# Fitting a nanobody to a DUF370 protein

A leucine sits in a loop of the target, just ahead of a proline and a lysine, placing an oily patch beside a positive charge. The target is a DUF370 domain-containing protein from Bacillota, and the binder is a 116-residue nanobody.

Target sequence: MFLHIGDDLVVREKDIIGIFDFETATLSKHTKKYLQDKEKKHMTLAISEQLPKAFVVIQRKKVSDSKVFFTLVSSLTLKKRAENNRLTE

Starting binder: QLQLVESGGGLVQAGGSLRLSCTASGSYTIMGWFRQGPGKEREFVAYIIVALNSIYYADSVKGRFTISRDNAKNTLYLQMNSLKSEDTAVYYCAAVGKGYDNTDVWGKGTRVTVSS

In silico complex, binder last:
């Protein structure tokens, strides 16, 4: 099952570790450090014509490092899309 | 409600410099600059993620444009150096405010014209 996360980008739902809102997720210093480390490794992708509102953490099997995608689609909308995919199975 | 006021646009010769300012009336999580050139779609120029203090630039402006902040004035700056004719656009300040209803907020825009 695939989830559309904006900018024509589609990912496999089973590879999604989490869907996070910037404001609430970055209240945690662990999350801040995680994102900062990913930025240093160039593992963040920001491909938006508008300001990002959420980020999605992707981890594929047999790949040691996760990737972070910044998306203009809110975390709430992405979670609803994921729920709708399950309901249509 | 979060409001954004831009200033600093104008006419400048190619190779010249301008500094744009954007003052916010409230708190934001992400703030940055976008531009729309004649007959073109709006494109991002640069933005800052406040919690991370991370700055992202479009490839077309890297090395020429710099974002900085004055937190005491709640103001974001865009320093534009080595300007080219293709930098001619209306420049918009935009932000994502804090809270439940933090939709994108946009300024009215400031025009930058780069003459050869």
């Amino acid at each position: 099952m695939f989830l559309h996360i904006g900018d024509d980008l589609v990912v496999r739902e089973k590879d999604i570790i989490g869907i996070f809102d910037f404001e609430t997720a970055t209240l945690s210093k662990h999350t801040k450090k995680y994102l900062q480390d990913k930025e240093k490794k160039h593992m963040t992708l920001a491909i938006s014509e508008q300001l990002p509102k959420a980020f999605v953490v992707i981890q594929r099997k047999k790949v040691s490092d996760s990737k972070v995608f910044f998306t203009l689609v809110s975390s709430l909308t992405l979670k609803k899309r994921a729920e709708n995919n399950r309901l249509t199975e | 409600q979060l409001q954004l006021v831009e200033s600093g646009g104008g006419l400048v010769q190619a190779g010249g410099s301008l500094r744009l300012s954007c003052t916010a009336s409230g708190s934001y999580t992400i703030m940055g600059w976008f531009r729309q050139g004649p007959g073109k779609e709006r494109e991002f120029v640069a933005y800052i993620i406040v919690a991370l203090n991370s700055i992202y630039y479009a490839d077309s402006v890297k090395g020429r444009f710099t974002i900085s902040r004055d937190n005491a004035k709640n103001t974001l700056y865009l320093q534009m150096n080595s300007l080219k004719s293709e930098d001619t656009a209306v420049y918009y300040c935009a932000a994502v405010g804090k809270g439940y209803d933090n939709t994108d907020v946009w300024g009215k825009g400031t025009r930058v014209t780069v003459s050869s």

Every structure and binding change here comes from a computer model judging predicted interfaces, with nothing measured. Residues are numbered sequentially along each chain, without an antibody scheme. Each mutant is made from, and compared with, the best design so far, called the incumbent. The first incumbent is the starting binder, which the model cannot place reliably on the target.

## 1. G32A

True or false: with G32A, the binder is predicted to bind less well than the incumbent.

Result: True. The edit adds a methyl group at the end of the binder's first variable loop, CDR1. Neither version has a reliable pose, so contacts cannot explain the drop. Gly32 stays.

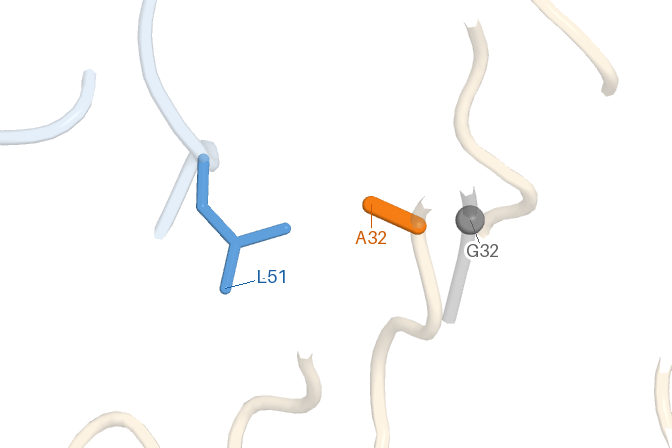
G32A near target Leu51, with the old side chain in gray, the new one in orange and the target in blue. Only one of the repeated predictions is pictured each time, with dashes for its possible hydrogen bonds; the discussion ignores those that don't recur across predictions.

## 2. S54R

What does S54R do to predicted binding?

Result: It weakens binding. A small hydroxyl side chain in the binder's CDR2 becomes long and positively charged. The placement remains uncertain, leaving it open whether size or charge is responsible. Ser54 stays.

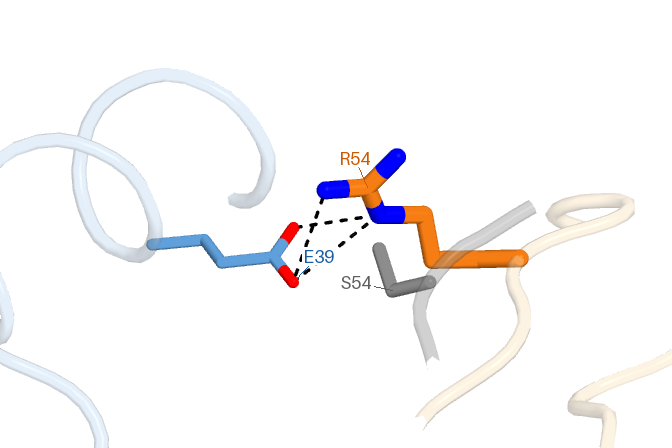
S54R with target Glu39.

## 3. L52P

Which tag fits the prediction for L52P: better, worse or tie?

Result: Worse. Proline restricts the backbone and removes an amide hydrogen, which may not suit CDR2, though there are no dependable contacts to check this against. The edit is dropped.

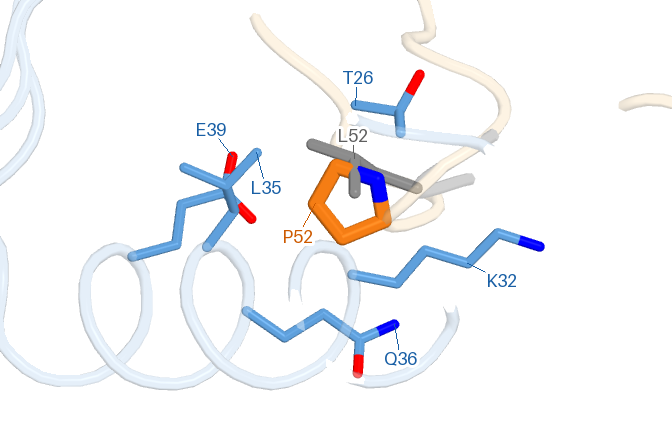
L52P with target Thr26, Lys32, Leu35, Gln36 and Glu39.

## 4. D104W

Is D104W predicted to be affinity-enhancing, affinity-reducing or affinity-neutral?

Result: Affinity-reducing. The binder trades a negative charge near the end of CDR3 for a large aromatic ring. With neither version docked convincingly, the loss cannot be traced to a contact. Asp104 stays.

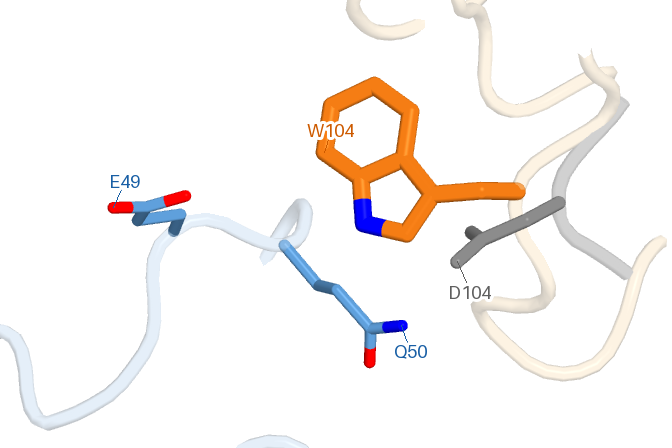
D104W with target Glu49 and Gln50, the old binder laid onto the new pose.

## 5. I30W

What is the expected affinity change for the I30W mutant?

Result: A decrease. Tryptophan needs much more room in CDR1 than isoleucine does. Crowding is possible, but both poses are too uncertain to show it. The starting binder remains the incumbent.

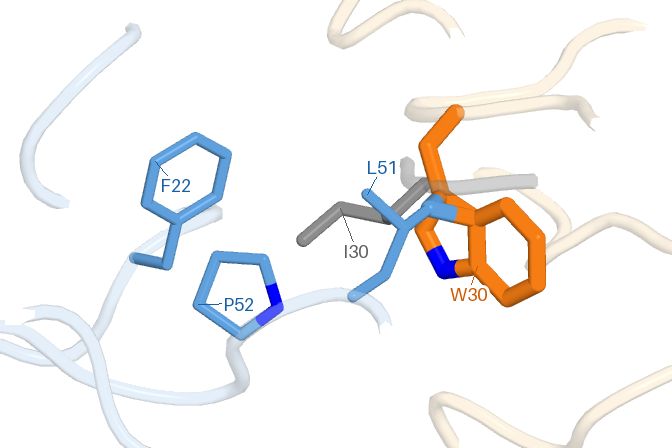
I30W with target Phe22, Leu51 and Pro52.

## 6. Y56L

True or false: with Y56L, the binder is predicted to bind less well than the incumbent.

Result: False; predicted binding is far better. The binder now has a confident placement, in which its Leu56, just past CDR2, only grazes Ala46 on a target strand.

So light a contact does not explain so large a gain. One inference is that the tyrosine's ring and hydroxyl obstruct this approach, while the smaller leucine permits it. This mutant becomes the incumbent, and its pose lets us read the contacts of other residues.

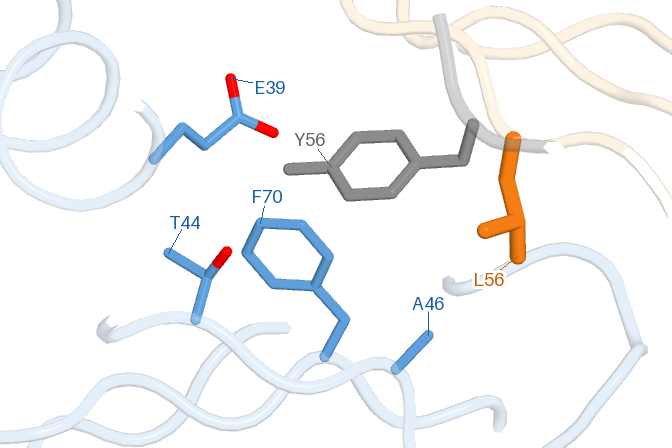
Y56L with target Glu39, Thr44, Ala46 and Phe70.

## 7. G97A

What does G97A do to modelled binding?

Result: It strengthens binding. The binder's Gly97, in CDR3, has no consistent contact with the target, and Ala97 merely brushes target Glu23. Alanine allows fewer backbone shapes than glycine, so the benefit may come from a steadier loop. The incumbent now carries Y56L+G97A.

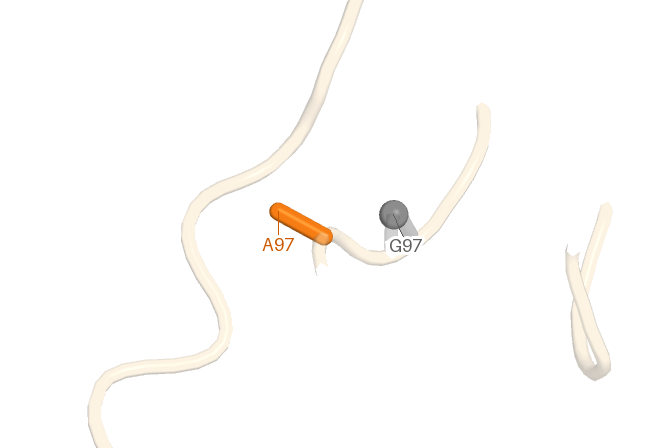
G97A, with no target residue close enough to draw.

## 8. V96Q

Better, worse or tie: how is the V96Q mutant predicted to fare?

Result: Far worse. The binder's Val96 rests against target Leu51 and Lys53. Glutamine keeps the Leu51 contact and adds a hydrogen bond to the backbone of target Pro52, but gives up Lys53. Elsewhere, binder Ile49 leaves target Pro52, and binder Asn102 loses its hydrogen bond to target Asp21.

The longer, polar side chain seems to gain its bond at the expense of the surrounding fit. Val96 stays.

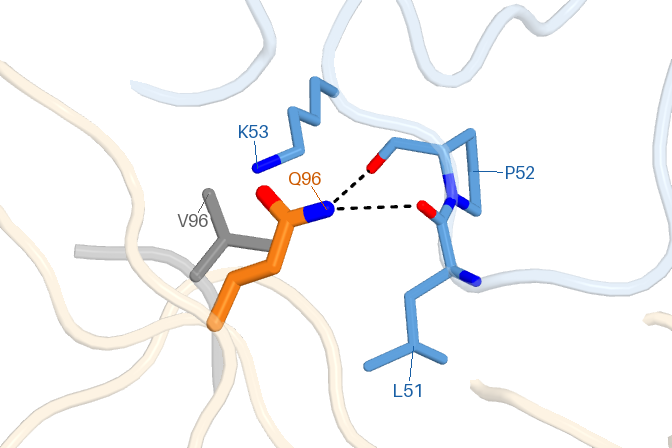
V96Q with target Leu51, Pro52 and Lys53.

## 9. L52H

In the model, does L52H enhance affinity, reduce it or leave it alone?

Result: It reduces predicted affinity sharply. The binder's Leu52 lies against Lys32 and Leu35 on a target helix, whereas the histidine mutant has no reliable pose. Leucine and the hydrocarbon stem of lysine offer an oily surface, probably a poor match for a polar ring. The edit is dropped.

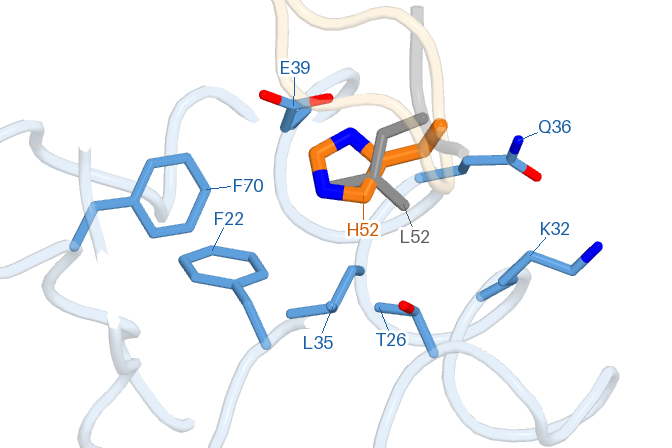
L52H laid onto the earlier design's pose, with target residues including Lys32, Leu35 and Gln36.

## 10. T29H

What affinity change is expected from T29H?

Result: A large decrease. The binder's Thr29 touches target Glu23. Histidine keeps that contact, adds a hydrogen bond to it and reaches target Phe22, while binder Leu52 picks up target Phe70. However, binder Ile30 loses target Leu51, and binder Asn102 loses its hydrogen bonds to target Asp21 and Lys53.

The larger residue may shift the binder away from more valuable contacts, which is why an edit must be judged across the whole interface. Thr29 stays.

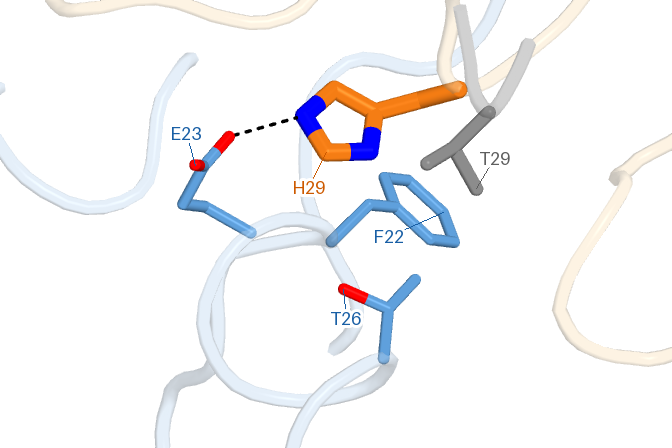
T29H with target Phe22, Glu23 and Thr26.

## 11. I30P

True or false: with I30P, predicted binding falls short of the incumbent's.

Result: True. The binder's Ile30 nestles against target Phe22, Leu51 and Pro52, of which proline reaches only Pro52. The salt bridge from binder Asp104 to target Lys53 also disappears. Proline curls back onto its own backbone and probably cannot span this hydrophobic patch. The incumbent stands.

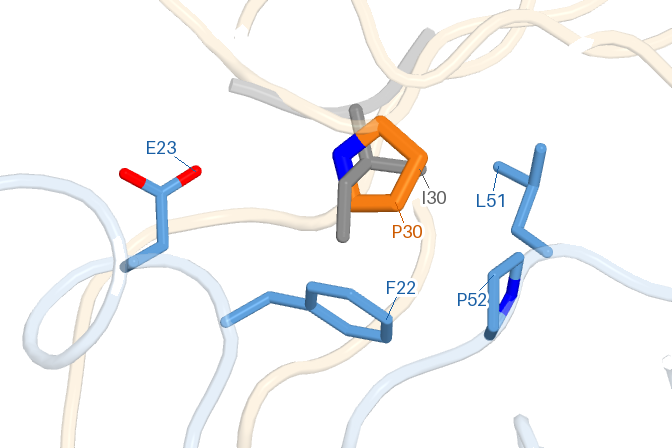
I30P with target Phe22, Glu23, Leu51 and Pro52.

## 12. I30F

What does I30F do to computed binding?

Result: It weakens binding greatly. Isoleucine's contacts with target Phe22, Leu51 and Pro52 give way to an uncertain placement. Phenylalanine, tryptophan and proline all lose here, suggesting that the patch selects for size and shape as well as hydrophobicity. The binder keeps Ile30.

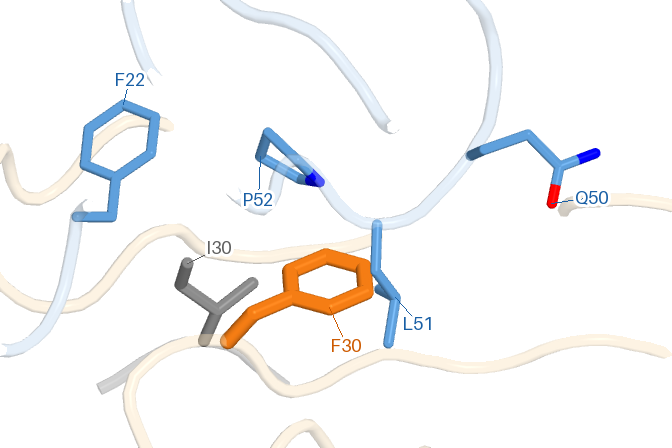
I30F laid onto the earlier design's pose, with target Phe22, Gln50, Leu51 and Pro52.

## 13. S54L

Would you tag the prediction for S54L as better, worse or a tie?

Result: Worse, by a wide margin. The binder's Ser54 forms a hydrogen bond with target Glu39. Leucine's side chain cannot make that bond, and the mutant no longer docks convincingly. Since arginine also loses here, in the starting binder, a small polar residue looks the best fit. Ser54 stays.

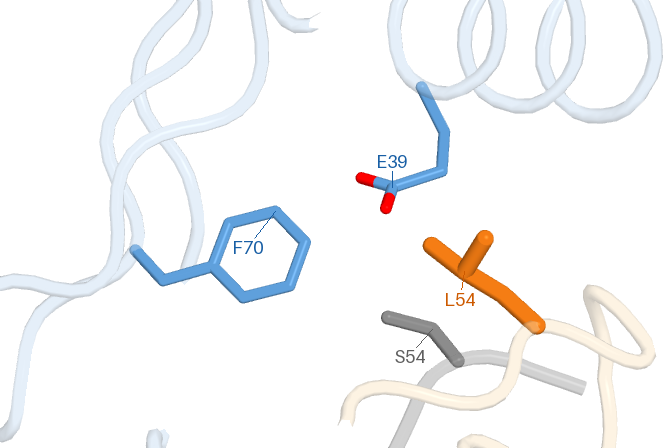
S54L with target Glu39 and Phe70.

## 14. A95L

Does the model class A95L as affinity-enhancing, affinity-reducing or affinity-neutral?

Result: Strongly affinity-reducing, by prediction. At the base of the binder's CDR3, alanine and leucine alike make only glancing contact with target Leu51, so the contacts do not explain the loss. The extra bulk may disturb the binder's own packing. Ala95 stays.

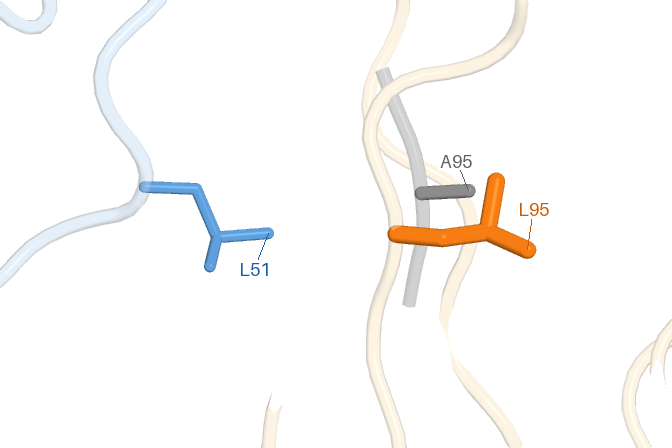
A95L with target Leu51.

## 15. N102D

What is the expected affinity change for the N102D mutant?

Result: A decrease. The binder's Asn102 hydrogen-bonds to target Asp21, bonds through its backbone to target Lys53, and lies against that lysine and target Ser74. Aspartate makes only a hydrogen bond to Ser74.

The side chains are nearly the same size, but asparagine's amide can donate a hydrogen bond. A charged aspartate cannot, and probably repels target Asp21 too. Asn102 stays.

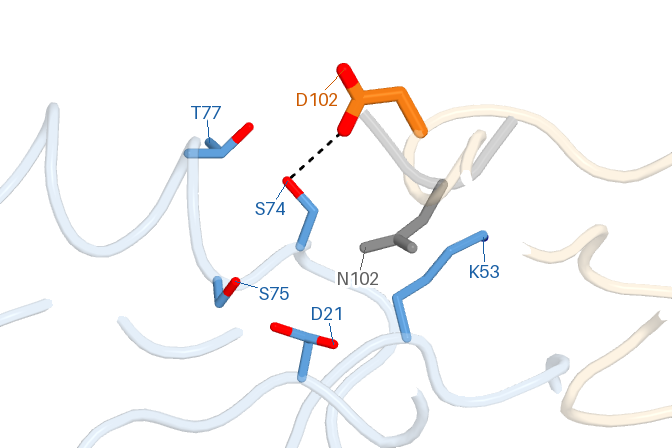
N102D with target Asp21, Lys53, Ser74, Ser75 and Thr77.

## 16. D104K

True or false: the D104K mutant is expected to bind less well than the incumbent.

Result: True, and by a lot. The binder's Asp104 forms a salt bridge with target Lys53, and with lysine in its place the model finds no trustworthy pose. Reversing the charge likely turns attraction into repulsion. Asp104 stays.

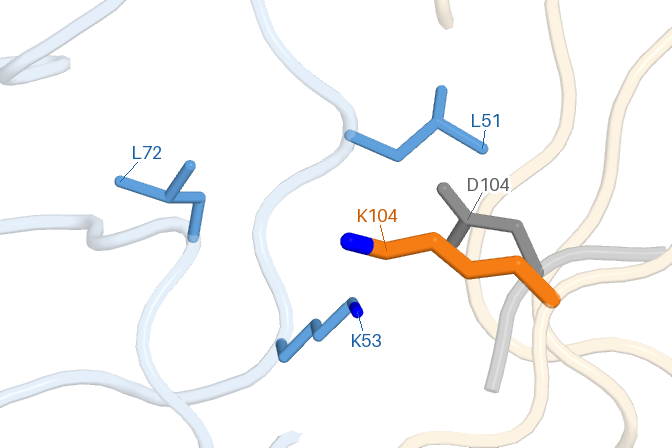
D104K laid onto the earlier design's pose, with target Leu51, Lys53 and Leu72.

## 17. Y47H

What does Y47H do to predicted binding?

Result: It weakens binding severely. The binder's Tyr47, just before CDR2, lies along the target loop at Gln50, Leu51 and Pro52. With histidine the placement becomes unreliable, perhaps because a smaller, more polar ring covers that loop poorly. The edit is dropped.

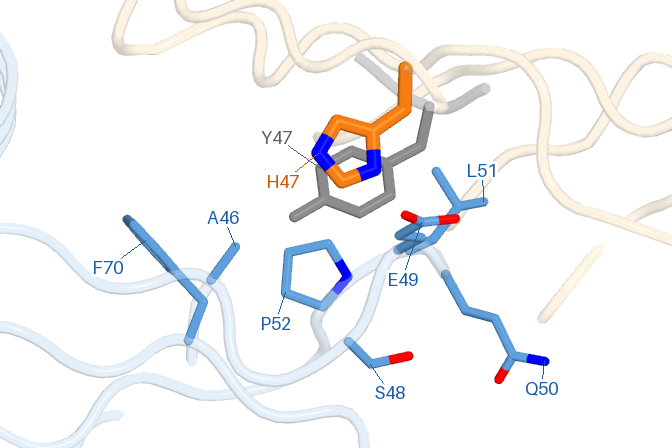
Y47H with target residues including Gln50, Leu51 and Pro52.

## 18. Y47I

Better, worse or tie: which is predicted for Y47I?

Result: Far worse. The tyrosine's contacts with the target loop again give way to an uncertain pose. Histidine offers a ring and isoleucine offers hydrophobicity, yet neither suffices, which suggests that tyrosine's broad, flat face matters. The binder keeps Tyr47.

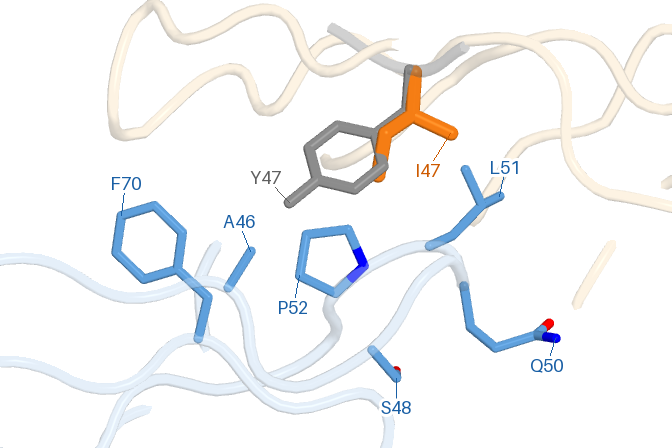
Y47I laid onto the earlier design's pose, with target residues including Gln50, Leu51 and Pro52.

## 19. L52I

Is L52I expected to be affinity-enhancing, affinity-reducing or affinity-neutral?

Result: Affinity-enhancing, in the model. Like leucine, the binder's Ile52 meets target Lys32 and Leu35, and it also reaches Gln36 on the same helix. Isoleucine branches closer to the backbone, which may improve the fit without histidine's polarity or proline's constraint. This mutant becomes the incumbent.

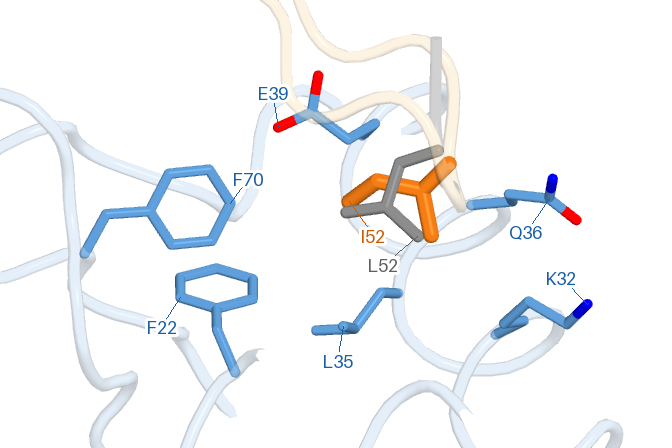
L52I with target residues including Lys32, Leu35 and Gln36.

## The best design

The best design overall is Y56L+G97A+L52I. It ranks far above the start, and its interface is predicted with confidence.

Final binder: QLQLVESGGGLVQAGGSLRLSCTASGSYTIMGWFRQGPGKEREFVAYIIVAINSILYADSVKGRFTISRDNAKNTLYLQMNSLKSEDTAVYYCAAVAKGYDNTDVWGKGTRVTVSS

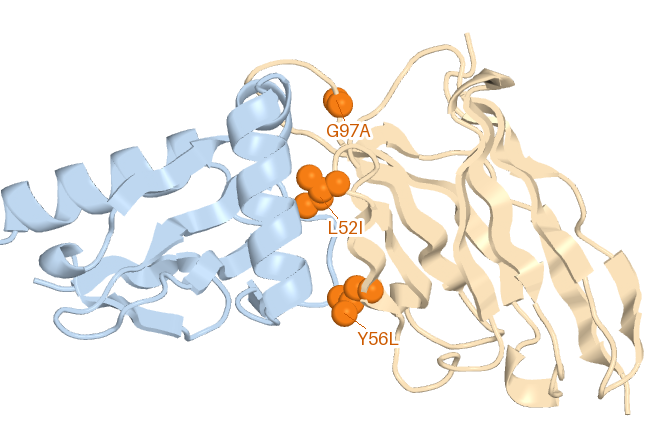
The whole final complex, with the target in pale blue, the binder in pale orange and the side chains that differ from the start as orange spheres.

## What this target wants from a binder

The predictions favor close hydrophobic packing around target Leu51 and Pro52. On the binder, that means a broad aromatic at Tyr47 and compact, branched side chains at Ile30 and Val96. Binder Phe34 on target Leu51, binder Phe44 on target Glu49, and binder Ile49 on target Phe22, Pro52 and Phe70 extend this surface, though no mutant tests them.

Beside that patch, the predictions favor matched polar partners: an amide at binder position 102 for target Asp21, a negative charge at binder position 104 for target Lys53, and a small hydroxyl at binder position 54 for target Glu39. Against the target helix bearing Lys32, Leu35 and Gln36, binder Ile52 does best of the residues tried. Leucine at binder position 56 and alanine at 97 are preferred despite hardly touching the target.

The changes to avoid in the binder, by these predictions, are added bulk at positions 29, 30, 32, 54 and 95, proline at 30 or 52, polar replacements at 52 or 96, a smaller residue at 47, an acid at 102 and loss of the acid at 104. They also weigh against a new hydrogen bond that costs the established contacts around target Asp21, Leu51, Pro52 and Lys53.